# Reshaping a nanobody against an AraC/XylS-type helix-turn-helix protein

The target, an HTH araC/xylS-type domain-containing protein from Bacillota: MLGEAVYIIQNQYSENLTLDDVARQVFISPYYLSHLFREELGVTFLEYLTRIRMEEAKRLLCDRSLTILDISARVGYEDPSYFSKVFKKNTGVSPNQYRK

The starting nanobody: QVQLVESGGGVVQTGDSLMLSCTVSGHTFYIYATGWFRQTPRKQREFVAAITKDGSTIIYGNSVKGRFTVSRDNAKNMVYLRMNSLKPEDTAVYFCAVLIIRLFDLSGPENYLYWGQGTQVTVSS

Structure prediction before any mutation:
Amino acid sequence: MLGEAVYIIQNQYSENLTLDDVARQVFISPYYLSHLFREELGVTFLEYLTRIRMEEAKRLLCDRSLTILDISARVGYEDPSYFSKVFKKNTGVSPNQYRK
Amino acid sequence: QVQLVESGGGVVQTGDSLMLSCTVSGHTFYIYATGWFRQTPRKQREFVAAITKDGSTIIYGNSVKGRFTVSRDNAKNMVYLRMNSLKPEDTAVYFCAVLIIRLFDLSGPENYLYWGQGTQVTVSS
């Protein structure tokens, strides 16, 4: 079940994906899925989703033809300012500094 | 879900070769890569080698590069670690593990979801 949930996140991270959405797709309660993330991965669902989004953002930042707005949208953030804040929290530098 | 069983461990002497096998069973469709890690008491797991399911990417830890070879047989759902020129510092419990997220670094143990129980390799002087 955790493996299927992780596979779903890998394929849907760019959408407005919630714990409930994933739990429904793997036919378990949101509480049980949340437990699996904490016990087996040591993180919350949101922390795990954010990590996947940030890894993709790092990859996309290597392509200088993409704007920060483009990258933000592709990894699932509507607000590029919020995306930049999350990115800096996770990597220590802003998206523009990262691509320097 | 996914089960992994390591085999082939044992006691050998410095300079010997040994081959480990990892049998992967269960829901294997969504596996992206299989990795080998090793652990001694009081140390964190050290990355040894990884291979993607399609074989397109193979990477090695610095301490084993040139001596170890990872390979796979997809028809049998097996991954192998051939260890040549073994040294006492190679003594450890060896684990195989599977990674699902294509975006994650293959060398990070925190990125692997399912793990085997491990097989002991002991290299005597």
């Amino acid at each position: 079940m955790l493996g299927e949930a992780v596979y779903i996140i890998q394929n849907q991270y760019s959408e407005n994906l919630t714990l409930d959405d994933v739990a429904r797709q793997v036919f378990i309660s949101p509480y049980y899925l949340s437990h699996l993330f904490r016990e087996e991965l040591g993180v919350t669902f949101l922390e795990y989703l954010t990590r996947i989004r940030m890894e993709e953002a790092k990859r996309l930042l290597c392509d200088r033809s993409l704007t920060i707005l483009d990258i933000s949208a592709r990894v699932g953030y509507e607000d590029p300012s919020y995306f930049s804040k999350v990115f800096k929290k996770n990597t220590g530098v802003s998206p523009n500094q990262y691509r320097k | 879900q996914v089960q992994l069983v390591e085999s082939g461990g044992g006691v050998v002497q410095t300079g010997d070769s040994l081959m480990l096998s990892c049998t992967v069973s269960g829901h294997t469709f969504y596996i992206y890569a299989t990795g080998w890690f090793r652990q001694t008491p009081r140390k964190q797991r050290e990355f040894v080698a990884a291979i993607t399911k399609d074989g397109s990417t193979i990477i090695y830890g610095n301490s084993v590069k040139g001596r170890f070879t990872v390979s796979r047989d997809n028809a049998k759902n097996m991954v192998y670690l051939r260890m040549n020129s073994l040294k006492p510092e190679d003594t450890a419990v060896y684990f195989c593990a599977v990674l699902i997220i294509r975006l994650f670094d293959l060398s990070g143990p925190e990125n692997y979801l399912y793990w085997g129980q491990g097989t002991q390799v002991t290299v005597s002087s």

Numbering runs sequentially along each chain, without an antibody scheme. Structures and binding outcomes alike come from a computational model, and none is measured.

The site is almost entirely helical. On one side, the nanobody's CDR1 residues F29 and Y30 meet target Y7, with Y30 also covering target G3 and E4. CDR3 runs past target V6 and Q10 and places F104 against target Y48, R51, I52 and E55. Farther along that loop, L113 touches target L2 and L41. Each round alters the working design, the best nanobody so far, and is judged against it.

## Round 1: I101->F and R102->Q

With I101->F and R102->Q in CDR3, the modelled interface deteriorates sharply. Beforehand, I101 rests on target V6 and Q10, and R102 hydrogen-bonds to Q10 through both backbone and side chain. The variant cannot be placed reliably. Either the bulky ring or the loss of arginine could be responsible, so both original residues stay.

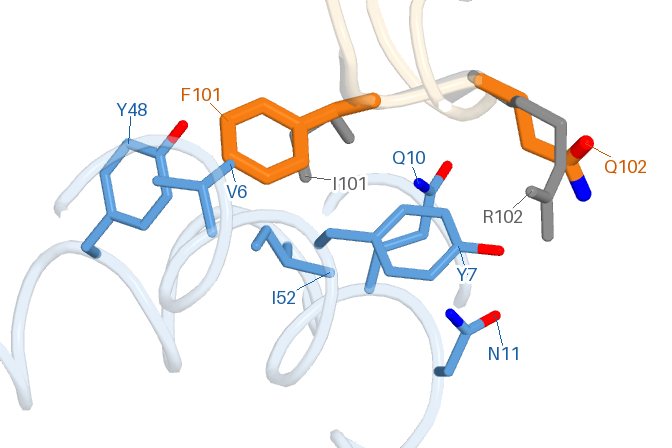
I101->F and R102->Q laid onto the earlier pose near target V6 and Q10, with old side chains gray, new ones orange and target residues blue. Each close-up shows one of several predicted models, with close polar atoms joined by dashes; only those that persist from model to model count as bonds in the text.

## Round 2: F104->V

F104->V is predicted to impair binding severely. The CDR3 phenylalanine lies against target Y48, R51, I52 and E55, and with valine no dependable pose emerges. Valine is also hydrophobic, but probably too short to span this patch. F104 is retained.

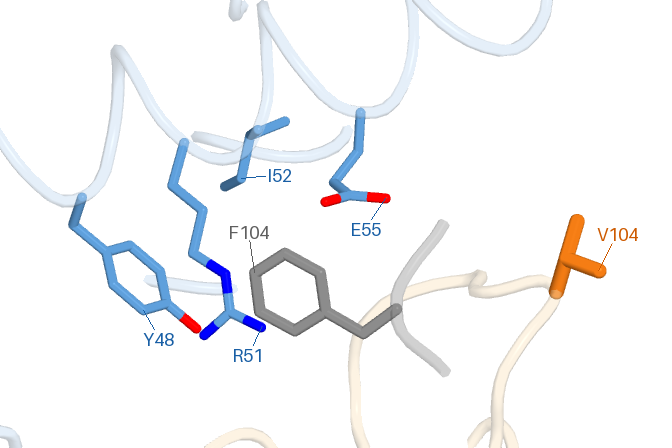
F104->V laid onto the earlier pose beside target Y48, R51, I52 and E55.

## Round 3: Y30->F and I100->W

The predicted effect of Y30->F with I100->W is strongly negative. Y30 in CDR1 and I100 in CDR3 share target G3 and Y7, and I100 also touches V6 and hydrogen-bonds through its backbone to Q10. Removing a hydroxyl while adding a large indole leaves the pose uncertain. Crowding is plausible, though neither change is isolated, and both are dropped.

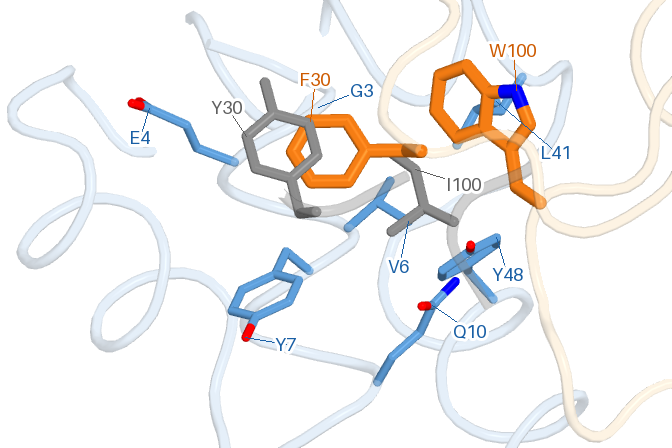
I100->W and Y30->F with target G3, E4, V6, Y7 and Q10.

## Round 4: I101->L

I101->L is predicted to be very harmful. The model no longer settles on a complex, where isoleucine had met target V6 and Q10. Because the two residues are isomers, shape is the likely issue: isoleucine branches at the beta carbon, next to the backbone, and leucine one carbon farther out. The working design stands.

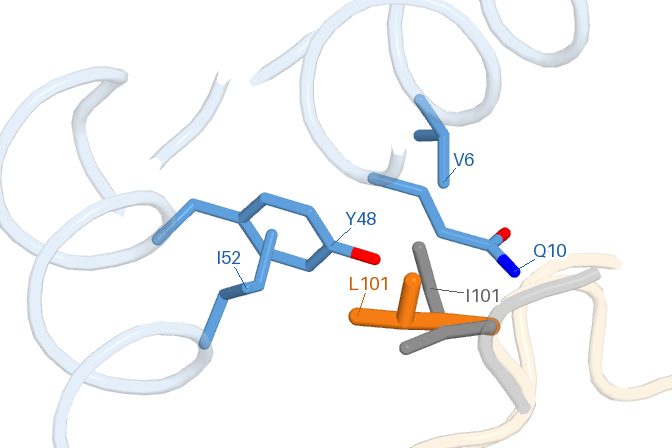
I101->L near target V6, Q10, Y48 and I52.

## Round 5: Y30->K

Under Y30->K, the modelled interface deteriorates badly. Tyrosine covers target G3, E4 and Y7, whereas the lysine variant has no trustworthy placement. A positive charge might seem suited to E4, but a flexible chain probably cannot replace a broad ring over the surface that glycine leaves exposed. Y30 stays.

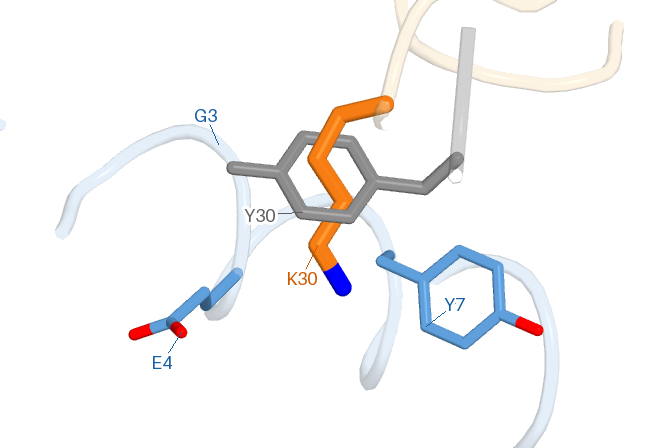
Y30->K beside target G3, E4 and Y7.

## Round 6: I100->M and Y114->W

Together, I100->M and Y114->W are predicted to impair binding greatly. Both original CDR3 residues touch target G3, and Y114 hydrogen-bonds to its backbone. Methionine gives up beta branching and tryptophan gives up the hydroxyl. With no reliable pose to inspect, the cause remains open, and neither is kept.

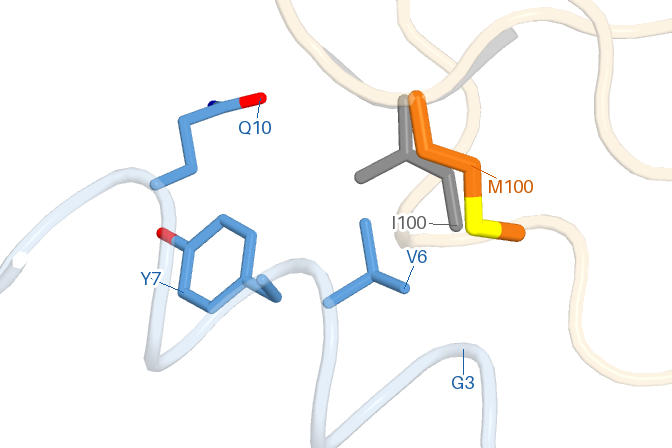
I100->M among target G3, V6, Y7 and Q10.

## Round 7: I101->V

I101->V is predicted to improve binding. The side chain's contact shifts from target V6 and Q10 to target I52. Next door, R102 gains a hydrogen bond to target N11, and L103 reaches target Y13. Trimming a carbon while preserving the beta branch may let the loop settle more comfortably. V101 enters the working design.

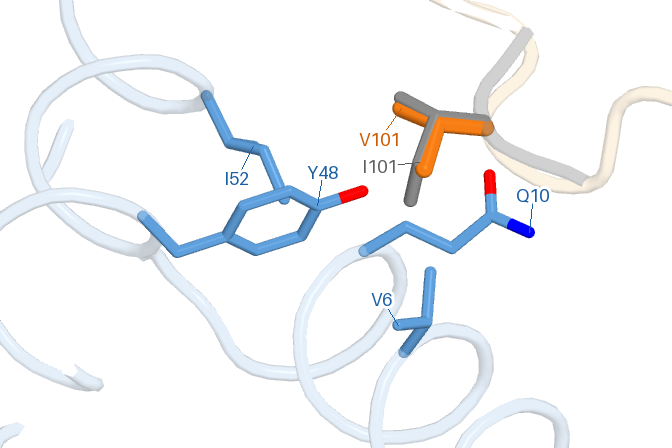
I101->V with target V6, Q10, Y48 and I52.

## Round 8: F29->W

With F29->W in CDR1, the modelled interface improves. Phenylalanine touches target Y7, while tryptophan keeps that contact and extends to target E4. The nanobody's H27 also gains a hydrogen bond to E4. The wider aromatic face seems to suit this side of the helix, and W29 is carried forward.

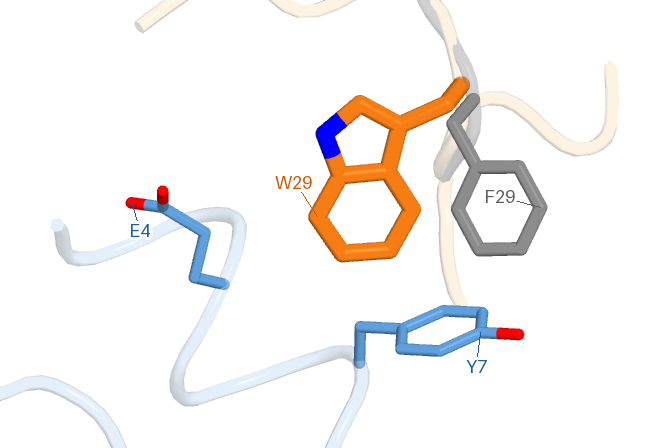
F29->W beside target E4 and Y7.

## Round 9: I100->V

I100->V is predicted to be harmless, with no clear gain. Valine keeps target V6, Y7 and the backbone hydrogen bond to Q10, but lets go of G3. Elsewhere, the nanobody's L113 picks up target V6 while H27 loses its bond to E4. The shared beta branch may explain the tolerance. The working design keeps I100.

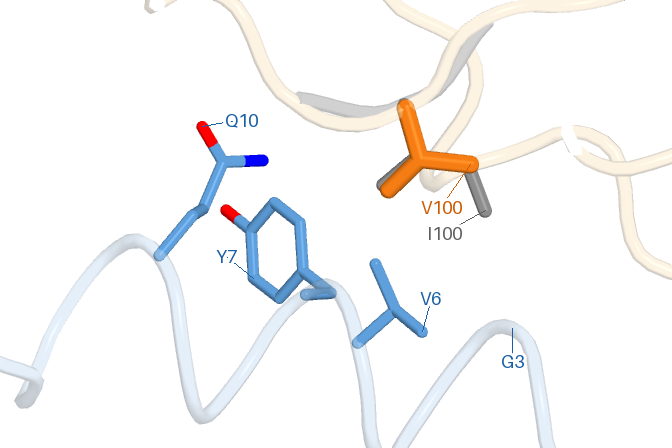
I100->V among target G3, V6, Y7 and Q10.

## Round 10: I100->L and N111->T

For I100->L with N111->T, the predicted effect is heavily negative. Leucine holds target G3, V6 and the backbone bond to Q10, but misses Y7. In CDR3, N111 hydrogen-bonds to target R51, which the shorter threonine only grazes. L113 also slips off target L2. Any of these losses could matter, and the pair is discarded.

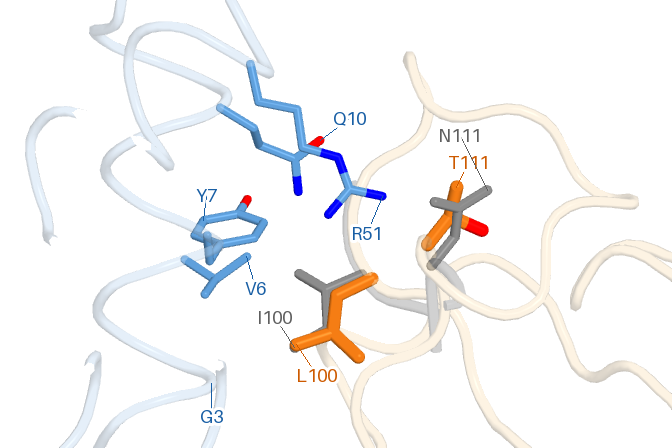
I100->L and N111->T with target G3, V6, Y7, Q10 and R51.

## Round 11: V101->I

The reversion V101->I is predicted to impair binding. In the current model, valine touches target Q10 and I52. Isoleucine keeps these and adds V6, and R102 now rests against Q10 as well. The added contacts do not explain the decline, but the result agrees with round 7 that the smaller residue fits better. V101 stays.

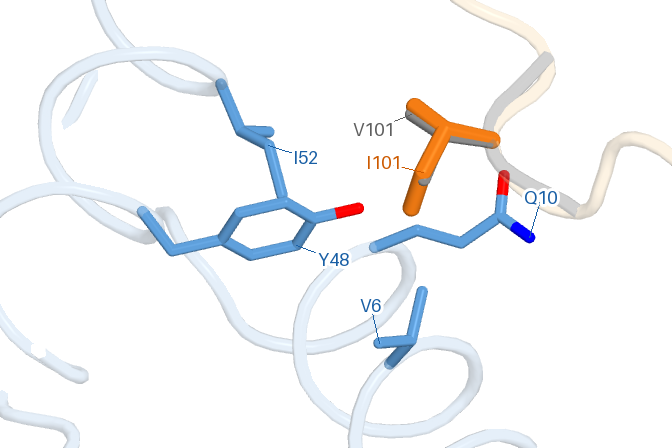
V101->I near target V6, Q10, Y48 and I52.

## Round 12: R102->Y and L113->V

R102->Y and L113->V, both in CDR3, are jointly predicted to be helpful. Tyrosine gives up arginine's side-chain hydrogen bonds to target Q10 and N11, lying against Q10 while preserving the backbone bond. V113 keeps target L2 and L41 and adds V6. Meanwhile V101 gains target Y48, and W29 loses target E4. Snugger packing may outweigh the lost polar contacts, although the credit cannot be divided. Both changes join the working design.

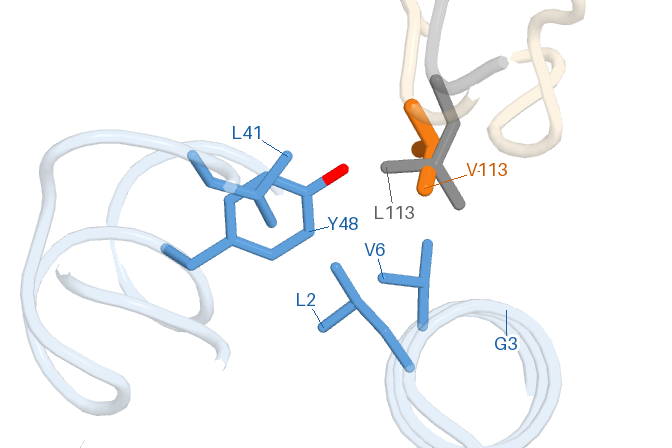
L113->V with target L2, G3, V6, L41 and Y48.

## Round 13: H27->N and V101->N

The modelled interface deteriorates steeply with H27->N and V101->N. In CDR1, N27 maintains histidine's hydrogen bond to target E4. N101 keeps target I52 but trades Y48 for Q10, and I100 loses its backbone bond to Q10. A polar amide in a hydrophobic spot is the likelier culprit, though it is not tested alone. Neither change is adopted.

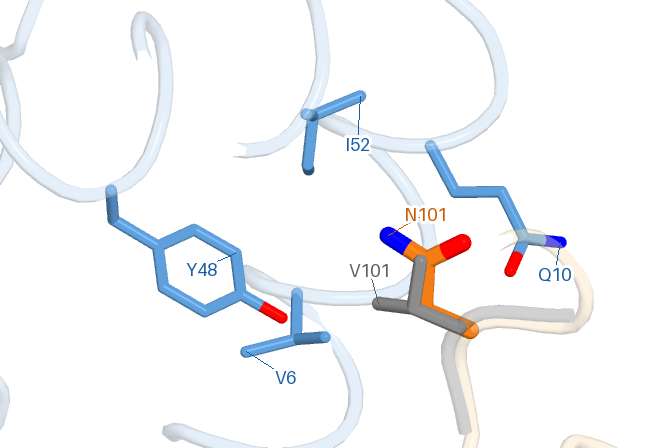
V101->N near target V6, Q10, Y48 and I52.

## Round 14: Y30->H

Y30->H is predicted to be harmful. Histidine touches target G3, E4 and Y7 just as tyrosine does, while V101 loses target Y48. The smaller, more polar ring may cover the same surface less well, though the contacts alone say little. Y30 remains.

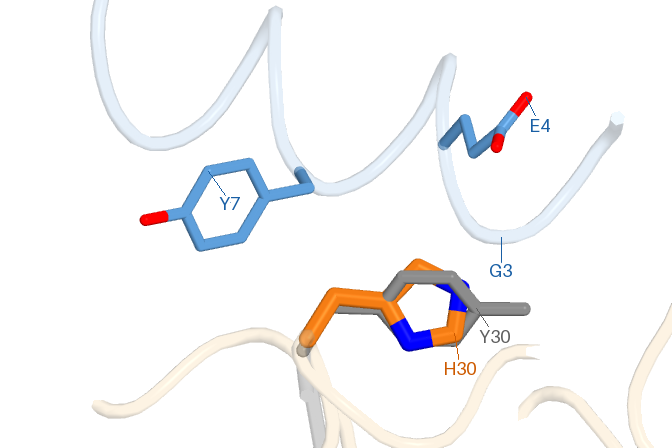
Y30->H beside target G3, E4 and Y7.

## Round 15: L103->Y

L103->Y has a strongly negative predicted effect. This CDR3 leucine leans on target E56, and with tyrosine the model finds no convincing arrangement. A longer, rigid side chain may be hard to accommodate here, but no dependable structure confirms that. L103 is kept.

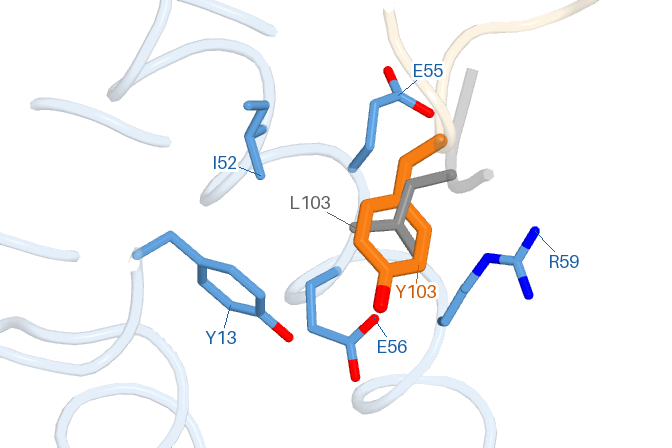
L103->Y near target Y13, I52, E55, E56 and R59.

## Round 16: I100->L

On its own, I100->L is predicted to impair binding substantially. Leucine retains target V6 and the backbone bond to Q10 but loses G3 and Y7. The disturbance spreads: H27 releases target E4, and V113 leaves target L2 and V6. Since valine is tolerated here, branching next to the backbone appears to matter more than matching isoleucine's size. I100 stays.

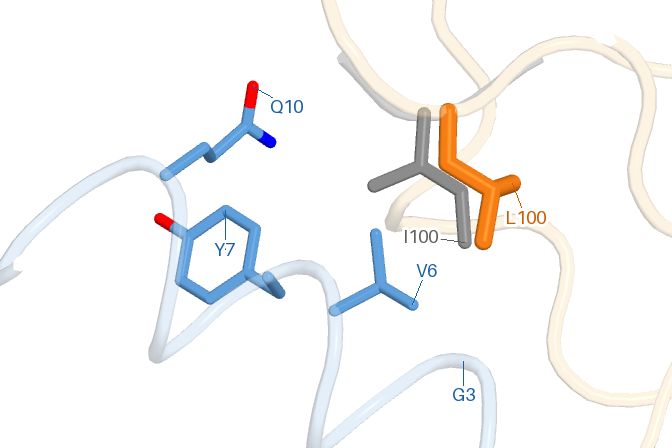
I100->L among target G3, V6, Y7 and Q10.

## Round 17: V101->G and E110->P

Combining V101->G with E110->P makes the modelled interface deteriorate drastically. Glycine removes the side chain that meets target Y48 and I52, and proline replaces a CDR3 glutamate that only brushes target R51. The resulting pose is unreliable. One change loosens the backbone and the other restricts it, so either could distort the loop. Both are set aside.

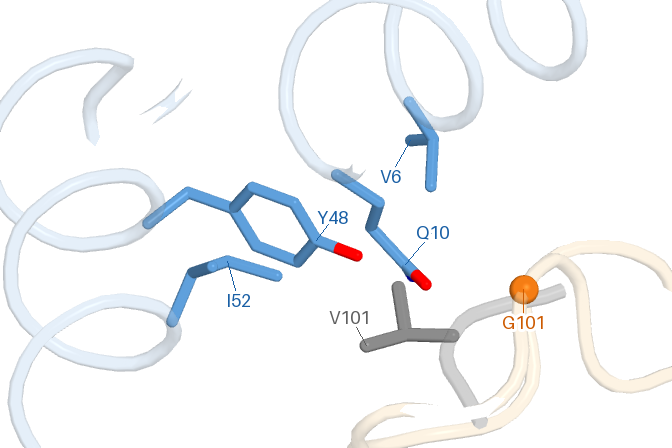
V101->G near target V6, Q10, Y48 and I52.

## Round 18: W29->R

W29->R is predicted to be very harmful. Tryptophan rests on target Y7, whereas arginine makes no lasting contact with the target, and H27 loses its hydrogen bond to target E4. Despite that nearby acid, an aromatic face seems more useful here than a positive charge. W29 is retained.

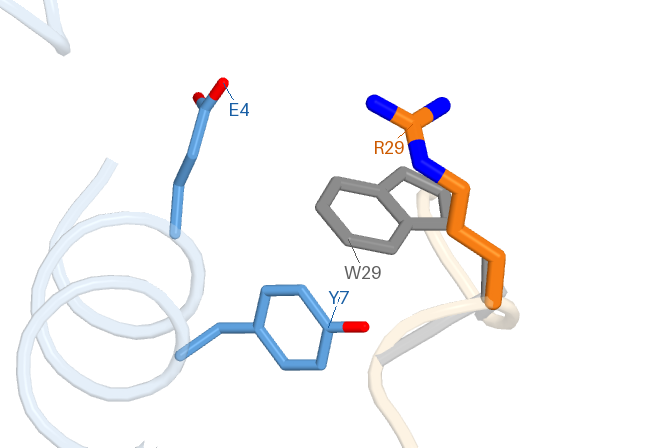
W29->R beside target E4 and Y7.

## The final design

The best design is the one from round 12, carrying F29->W, I101->V, R102->Y and L113->V. It has a confidently modelled interface and is predicted to bind far better than the starting nanobody.

Its sequence: QVQLVESGGGVVQTGDSLMLSCTVSGHTWYIYATGWFRQTPRKQREFVAAITKDGSTIIYGNSVKGRFTVSRDNAKNMVYLRMNSLKPEDTAVYFCAVLIVYLFDLSGPENYVYWGQGTQVTVSS

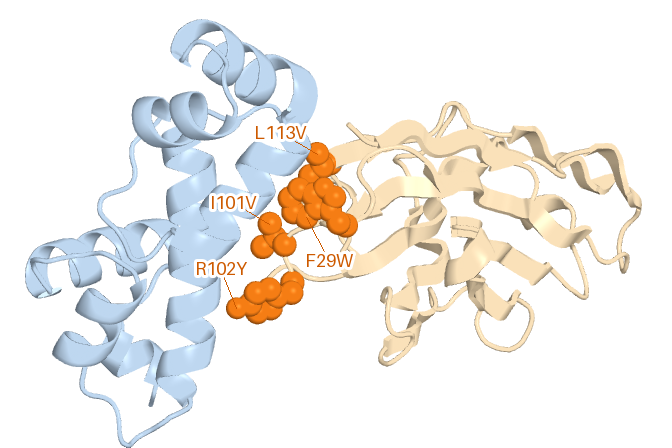
The whole final complex, with the target pale blue, the nanobody pale orange and side chains that differ from the start as orange spheres.

## What this target wants from a binder

The predictions favor broad aromatic side chains in CDR1: W29 against target Y7, and Y30 over target G3, E4 and Y7. Arginine at 29 and lysine at 30 fare very poorly despite the neighboring acid, and histidine at 30 also falls short.

In CDR3, they favor compact, beta-branched hydrophobic residues at 100 and 101. Isoleucine or valine suits position 100, against target V6 and Y7, while valine does best at 101, against target Y48 and I52. Leucine is worth avoiding at both. Farther on, the models prefer leucine to tyrosine at 103, and phenylalanine to valine at 104, where the ring spans target Y48, R51, I52 and E55. Y102 on target Q10 and V113 on target L2, V6 and L41 are supported as a pair.

The favored design also keeps backbone hydrogen bonds from positions 100 and 102 to target Q10, along with bonds from H27 to target E4, N111 to target R51 and Y114 to the backbone of target G3. Their individual worth is not isolated, so preserving them is the cautious choice. Overall, the predictions reward a close match in side-chain shape more than added charge.